# Substitutions in a minibinder against a nuclear transport factor 2 family protein

The target, a nuclear transport factor 2 family protein: MPQTNPAATPTAAAERLAAIEDIKQLKARYFRLMDTKDWTAMREVFTDDARMDIDGFASDGGDAIIAFMSEVLAPLRTVHHGHMPEITLTSGDRATGVWAMFDYVQFPSDGLPRGFHGYGHYHDEYRVERGAWRIASTRVARLRIDPLAGGLPDGAPA

The starting minibinder, 93 residues long: SDEDMAEIDRLLRVLKRMLRNIMTGNTDFSFIYDFLGEETDDTNTELILRAPQEIYRRAYNLLKKAKRDGDKELLAKVIEASYILYAVTVFHN

Modelled complex:
């Protein structure tokens, strides 16, 4: 039996579930907006001071993150998924999340598609900023990467 | 400029060689010492980690120049370097 306190009341439990649902929908927008390259809307997904660490590249600030993503992803066809999140509310305005991760990244190519599938986890931090949950930090931890049928973008074998 | 084009071409060659060696299991990354301009005791693993960050910094500087100058050819090459760099970091990590 969990210990009861004001934070464990039915109203507090409902508020925790609503925050978790809001965070799930935030991350869903992250994936959709990235893959559709809607960088204006994507900017609102991040806090102003957000950090992104993608495979060793750190970007500091929401504006810098958008500049980086829009440049790198412009010539690419991508599909990003997150699944089965473990979301922990650490305060009324802060949370963490771990997501199972899948990405499909197709580079410019003639003929067979070049690029990769990736598998692993997202490690996210979330914070309320200006009345909405936003991503304050995101990092990808890779477990598996498989080349597409056309191999890599430089012509290296698969 | 001709110097900027030579630099981005060098970054592209380093990146493509890194990616090929990572994917084929070739462990000779000694060409990275020449690129970094350093004599170092770093292991191949440490070199592979450091080189992408330095390449990103140099490519970003060229990106700013290409946009400022309206240099479409340089811009196209910097964009290519950016996504090859992404592939290097993905397959390294």
């Amino acid at each position: 039996m969990p210990q009861t306190n004001p934070a464990a009341t039915p109203t507090a439990a409902a508020e925790r579930l609503a925050a978790i649902e809001d965070i799930k929908q935030l991350k869903a927008r992250y994936f959709r907006l990235m893959d559709t390259k809607d960088w204006t809307a994507m900017r609102e997904v991040f806090t102003d001071d957000a950090r992104m660490d993608i495979d060793g590249f750190a970007s500091d600030g929401g504006d810098a993150i958008i500049a980086f993503m829009s440049e790198v992803l412009a010539p690419l066809r991508t599909v990003h998924h997150g699944h089965m999140p473990e979301i922990t509310l650490t305060s009324g305005d802060r949370a963490t999340g771990v997501w199972a991760m899948f990405d499909y990244v197709q580079f410019p190519s003639d003929g067979l598609p070049r690029g990769f599938h990736g598998y692993g986890h997202y490690h996210d931090e979330y914070r309320v900023e200006r009345g909405a949950w936003r991503i304050a930090s995101t990092r990808v931890a890779r477990l598996r990467i498989d080349p597409l049928a056309g191999g890599l973008p430089d012509g290296a074998p698969a | 400029s001709d110097e900027d084009m030579a630099e981005i071409d060098r970054l592209l060659r380093v990146l493509k060689r890194m990616l090929r060696n990572i994917m084929t299991g070739n462990t000779d990354f000694s060409f990275i010492y020449d690129f970094l301009g350093e004599e170092t005791d770093d292991t191949n693993t440490e070199l592979i980690l450091r080189a992408p960050q330095e390449i990103y910094r140099r490519a970003y500087n060229l990106l700013k120049k290409a946009k400022r100058d309206g240099d479409k050819e340089l811009l196209a090459k910097v964009i290519e370097a950016s996504y090859i760099l992404y592939a290097v970091t993905v397959f390294h990590n």

The site spans a target helix carrying Phe68, Glu71 and Val72, strands carrying Ile54, Phe57, Phe116 and Ile145, and nearby loops. Binder helix 4 covers much of this largely nonpolar surface, helix 3 lies against target Phe57 and Glu71, and helix 1 meets the loop around target Leu152.

All structures and binding effects here are computed, not measured. Each trial is compared with the parent, the best design up to that point.

## Trial 1: T89I

Binder Thr89, in helix 4, touches target Asp55 and Phe57. Replacing it with isoleucine is predicted to strengthen binding greatly, and the variant becomes the parent.

Ile89 leaves target Asp55 and sits among Ile54, Phe57 and Phe68, which probably suit a hydrocarbon better than a hydroxyl group. Binder Gln53 and Tyr56 also gain hydrogen bonds to the target backbone.

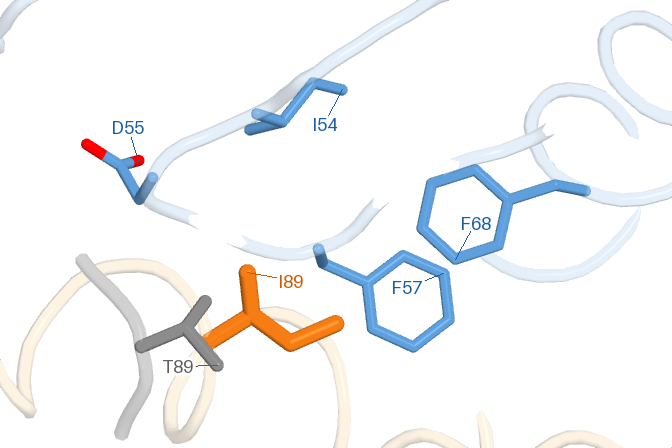
T89I beside target Ile54, Asp55, Phe57 and Phe68, with the old side chain gray, the new one orange and target residues blue. Only one of the repeated predictions is pictured each time, with dashes for its possible hydrogen bonds; the text counts only contacts that most of the models share.

## Trial 2: A87M

Binder Ala87, in helix 4, rests against target Phe107. With methionine here, the design ranks far lower, so alanine stays. Met87 reaches target Pro153 as well as Phe107, but its bulk may keep the helix from seating closely.

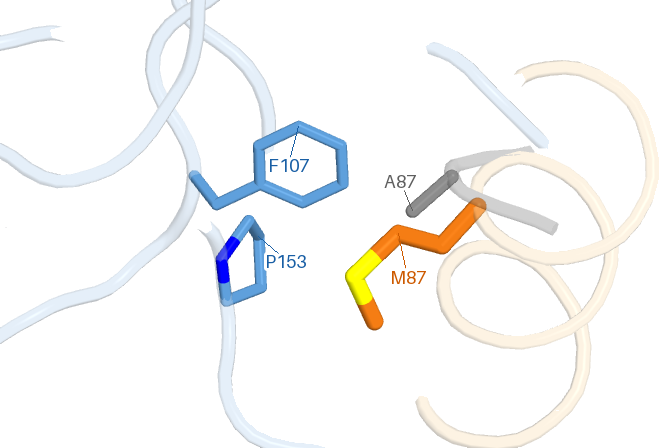
A87M with target Phe107 and Pro153.

## Trial 3: I89F

Phenylalanine replaces binder Ile89, which contacts target Ile54, Phe57 and Phe68. The predicted effect is strongly negative, and Ile89 is retained. The variant has no reliable modelled placement; a space that accepts isoleucine may be too tight for a rigid ring.

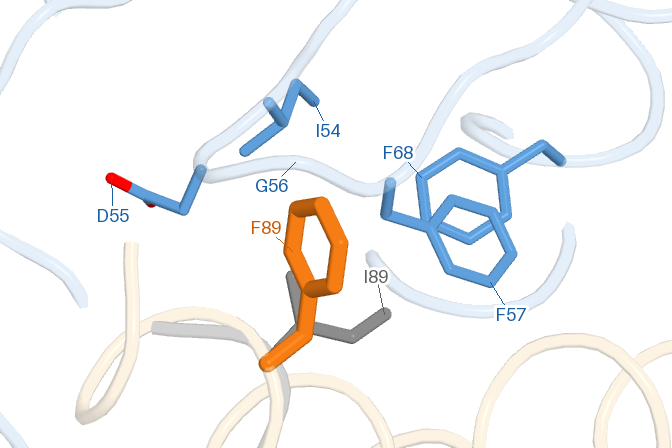
I89F overlaid on the parent's pose, near target Ile54, Phe57 and Phe68.

## Trial 4: Q53H and I79T

Binder Gln53, in helix 3, touches target Phe57 and hydrogen-bonds to the Ala58 backbone, while binder Ile79, in helix 4, touches target Pro75. The double substitution ranks about level with the parent and is not kept.

His53 loses the hydrogen bond, but both new residues keep their packing partners. This suggests some tolerance, although opposing effects could cancel.

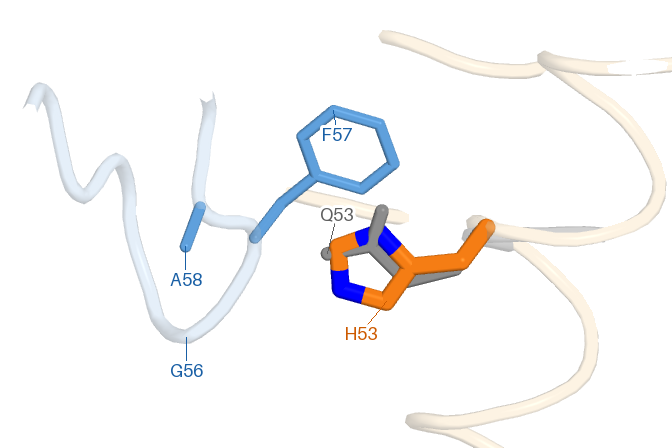
Q53H with target Gly56, Phe57 and Ala58.

## Trial 5: Y60H

Binder Tyr60, in helix 3, lies against target Ala67. Histidine is predicted to weaken binding sharply, and the parent stands. The complex is too uncertain to assign contacts. In this parent, the larger ring may help steady helix 3 against the target.

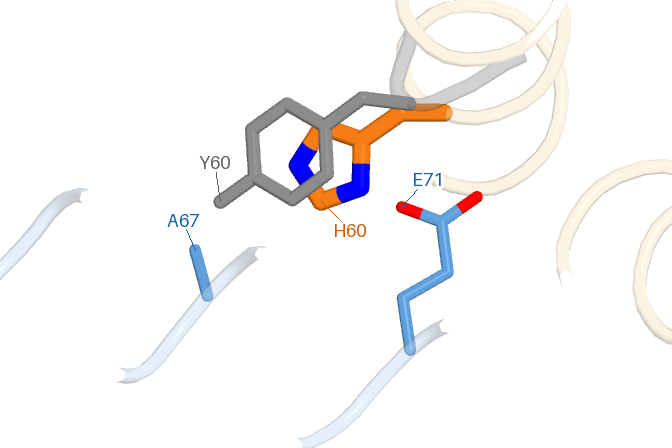
Y60H superimposed on the parent's pose, with target Ala67 and Glu71.

## Trial 6: S82R

Binder Ser82, in helix 4, hydrogen-bonds to target Glu71 and also touches Val72. The arginine variant ranks far lower and is dropped. No dependable binding arrangement emerges. Although arginine can pair with glutamate, its long, charged side chain may fit poorly beside target Val72.

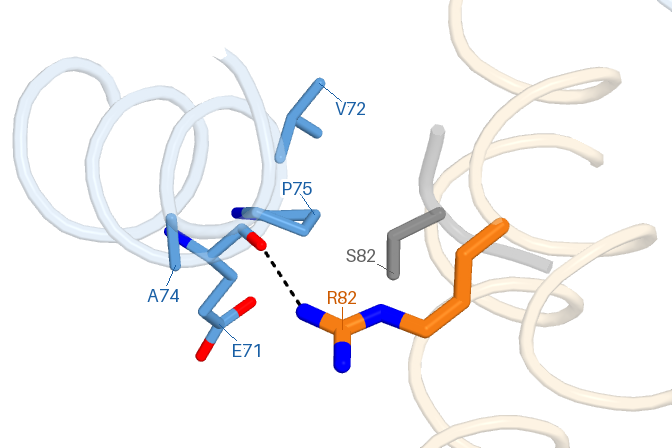
S82R with target Glu71, Val72, Ala74 and Pro75.

## Trial 7: I89W and V90E

In binder helix 4, Ile89 faces target Ile54, Phe57 and Phe68, and Val90 faces target Phe116, Arg142 and Ile145. Together, tryptophan and glutamate have a large negative predicted effect, and neither is retained.

The binder's position is unresolved. Crowding by tryptophan and burial of glutamate's charge are both plausible, but this trial cannot separate them.

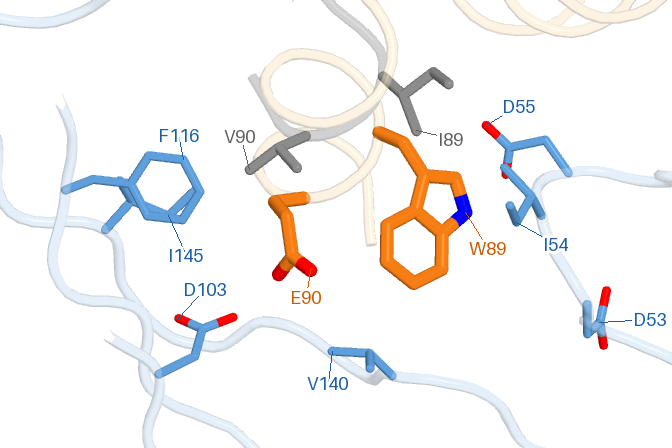
I89W and V90E amid target Ile54, Asp55, Phe116 and Ile145.

## Trial 8: V90A

Alanine replaces binder Val90 at its contact with target Phe116, Arg142 and Ile145. Predicted binding weakens greatly, so valine remains. There is no trustworthy structure to inspect, but removing valine's methyl groups would probably leave a gap in the packing.

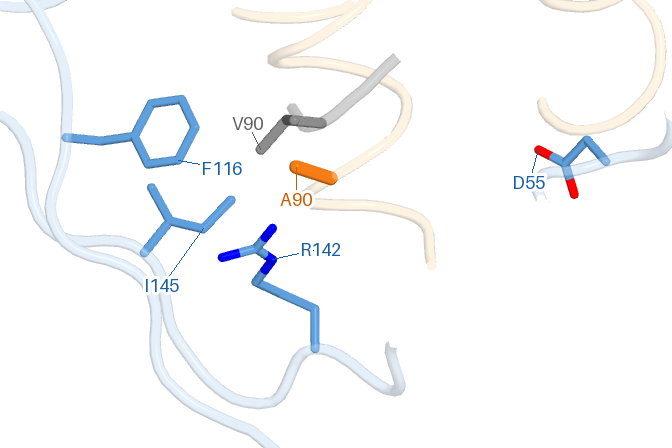
V90A with target Asp55, Phe116, Arg142 and Ile145.

## Trial 9: Y60E

Binder Tyr60, next to target Ala67, becomes glutamate. The design ranks far lower and is set aside. Its placement is uncertain; loss of the ring and repulsion from nearby target Glu71 could both contribute.

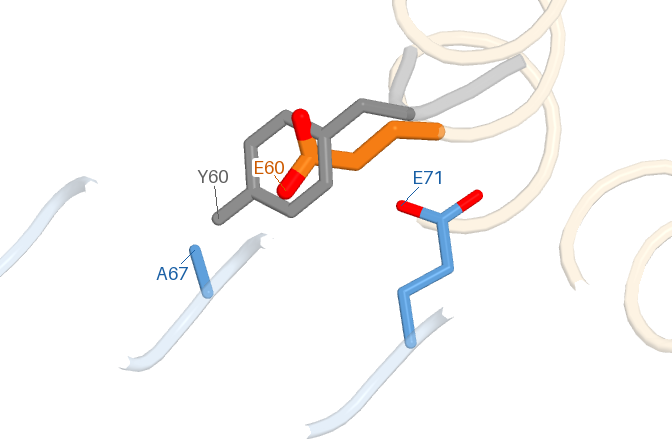
Y60E laid over the parent's pose, beside target Ala67 and Glu71.

## Trial 10: L63R

Binder Leu63, in helix 3, leans on target Glu71. The predicted effect of arginine is strongly negative, leaving the parent unchanged. No convincing complex is obtained. Leucine may supply nonpolar packing along the glutamate side chain that a potential salt bridge cannot replace.

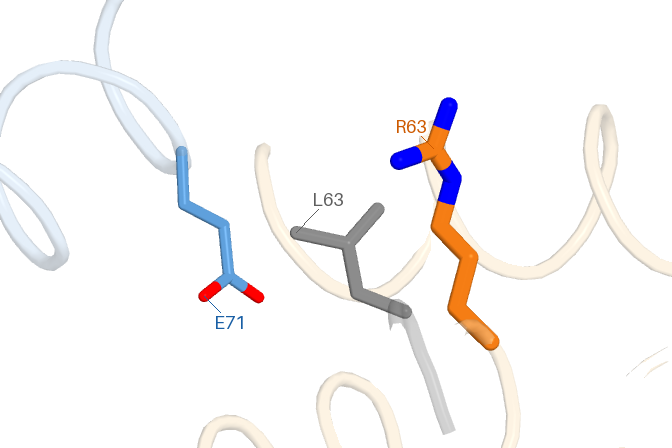
L63R overlaid on the parent's pose, with target Glu71.

## Trial 11: S82L

Leucine replaces binder Ser82, which touches target Val72 and hydrogen-bonds to Glu71. The substitution is predicted to strengthen binding and is carried forward.

Leu82 gives up the hydrogen bond but still contacts both target residues. It probably fills the space better than serine, without arginine's length and charge.

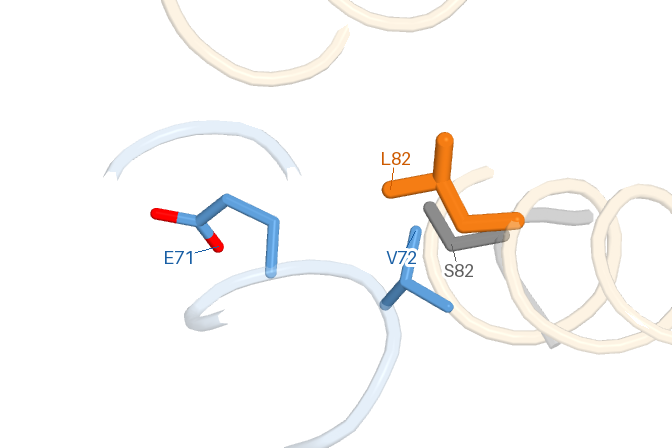
S82L with target Glu71 and Val72.

## Trial 12: Y60H

In the parent carrying Leu82, binder Tyr60 touches target Ala67 and Glu71. The histidine variant ranks higher and becomes the parent.

His60 leaves target Ala67 and forms a hydrogen bond to Glu71. The same substitution ranks far lower in trial 5, whose parent differs only at binder position 82. Perhaps replacing Ser82 frees target Glu71 for histidine, or Leu82 supplies packing that makes tyrosine dispensable. A substitution's value can depend on its neighbors.

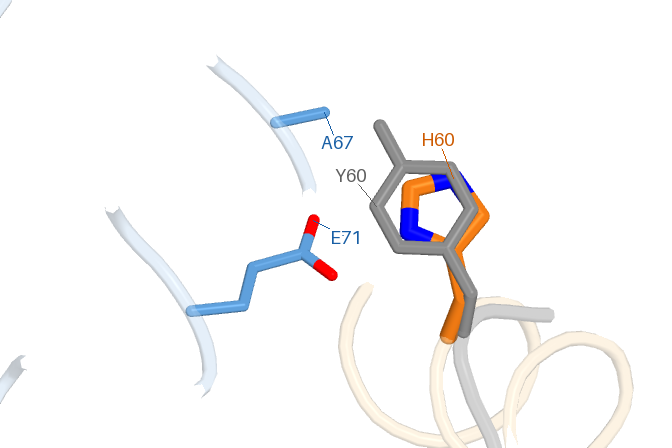
Y60H with target Ala67 and Glu71.

## Trial 13: L49G and I79V

Binder Leu49, in helix 3, has no persistent target contact, and binder Ile79 touches target Pro75. Changing them to glycine and valine leaves predicted binding about the same, and the parent is kept. Gly49 likewise lacks a steady partner and Val79 still meets target Pro75, which may explain the neutral result.

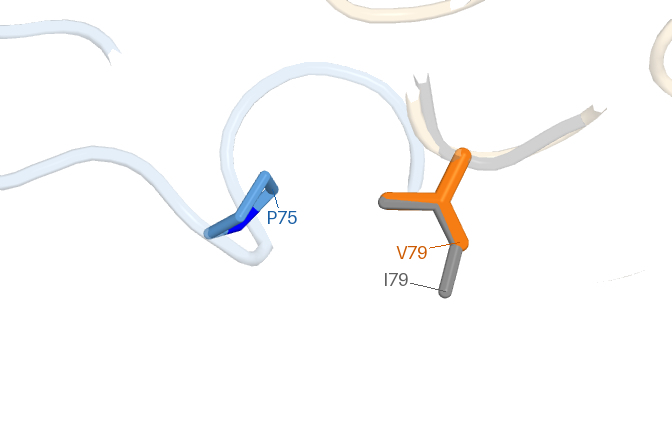
I79V with target Pro75.

## Trial 14: P52A and Q53H

Binder Pro52 and Gln53, in helix 3, both touch target Phe57, and Gln53 hydrogen-bonds to the backbone of target Ala58. The pair's predicted effect is positive, and both substitutions enter the parent.

Ala52 and His53 remain against target Phe57, now joined by binder Leu49, and His53 contacts target Ala58 without the hydrogen bond. Removing proline may let the helix settle, but neither substitution is tested alone, so the credit belongs to the pair.

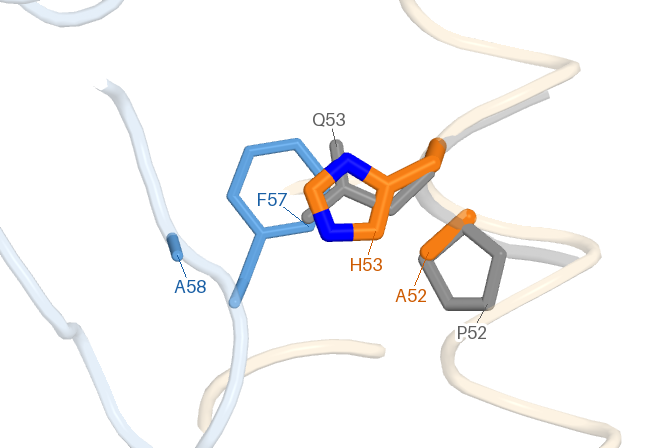
P52A and Q53H with target Phe57 and Ala58.

## Trial 15: Y86Q

Binder Tyr86, in helix 4, sits among target Ile54, Val72, Leu73 and Val105. Glutamine is predicted to weaken binding greatly and is not adopted. The variant cannot be placed reliably; a smaller, polar side chain probably leaves this hydrophobic pocket poorly filled.

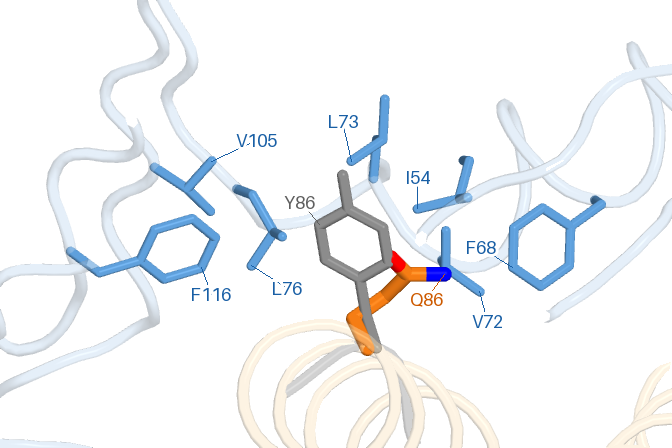
Y86Q superimposed on the parent's pose, among target Ile54, Val72, Leu73 and Val105.

## Trial 16: H53Y

Binder His53 contacts target Phe57 and Ala58. Tyrosine ranks about the same, so histidine stays. Tyr53 keeps the contact with target Phe57 and hydrogen-bonds to the backbone at Gly56 and Ala58. Such bonds may do little more than replace those made with water.

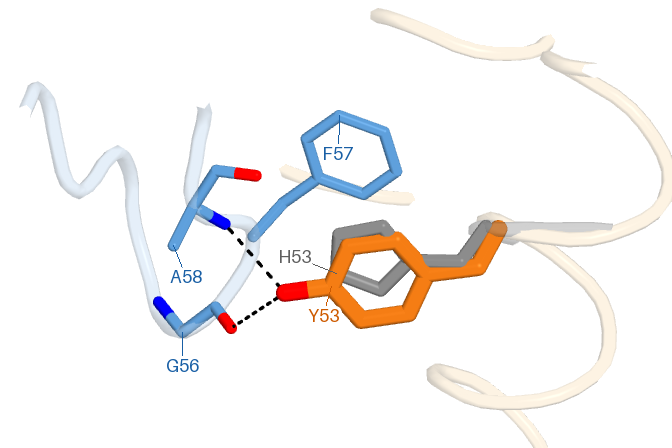
H53Y with target Gly56, Phe57 and Ala58.

## Trial 17: F91Y

Binder Phe91, in helix 4, lies against target Phe116, Ile145 and Leu152. The predicted effect of tyrosine is neutral, and the parent stands. Tyr91 keeps the same partners, suggesting that the ring does the work and the hydroxyl is merely tolerated.

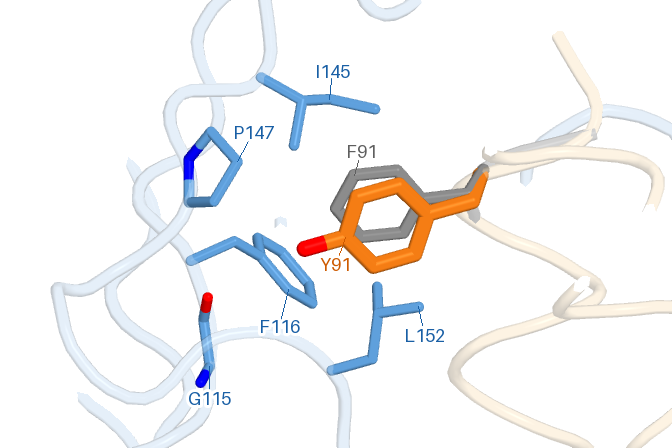
F91Y with target Phe116, Ile145, Pro147 and Leu152.

## Trial 18: V90I

Isoleucine replaces binder Val90, which touches target Phe116, Arg142 and Ile145. The ranking is essentially unchanged, and valine is retained. Ile90 meets target Phe116 and Arg142 but no longer Ile145. Either branched side chain seems to provide bulk that alanine lacks.

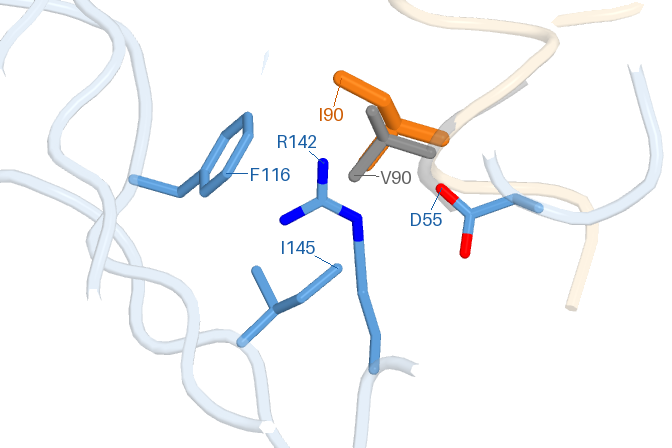
V90I with target Asp55, Phe116, Arg142 and Ile145.

## The final design

The best design is the variant from trial 14. It carries P52A, Q53H, Y60H, S82L and T89I, and ranks far higher than the start.

Its sequence: SDEDMAEIDRLLRVLKRMLRNIMTGNTDFSFIYDFLGEETDDTNTELILRAAHEIYRRAHNLLKKAKRDGDKELLAKVIEALYILYAVIVFHN

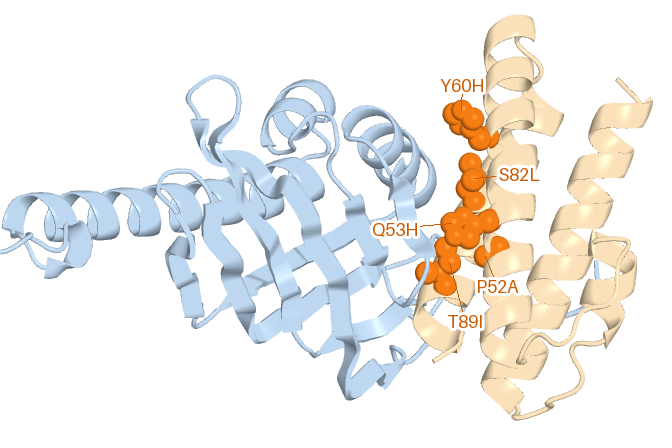
The final complex, with the target pale blue, the binder pale orange and side chains that differ from the start as orange spheres.

## What this target wants from a binder

The predictions favor a closely fitted hydrophobic face on binder helix 4. This means isoleucine at 89 against target Ile54, Phe57 and Phe68; tyrosine at 86 in the pocket by target Val72 and Leu73; and valine or isoleucine at 90 against target Phe116. Leucine suits binder position 82, a small alanine suits 87, and either phenylalanine or tyrosine serves at 91.

On helix 3, they favor Leu63 and the hydrogen-bonding His60 beside target Glu71, with histidine preferred only once binder Leu82 is present. Binder Ala52 and His53 are favored together against target Phe57, although position 53, like 79, appears to accept several side chains.

The predictions argue against bulky residues at binder position 87, aromatic rings at 89, alanine at 90, glutamine at 86 and glutamate at 60. They also disfavor arginine at 63 or 82 despite the nearby target Glu71, suggesting that fit matters more here than opposite charge.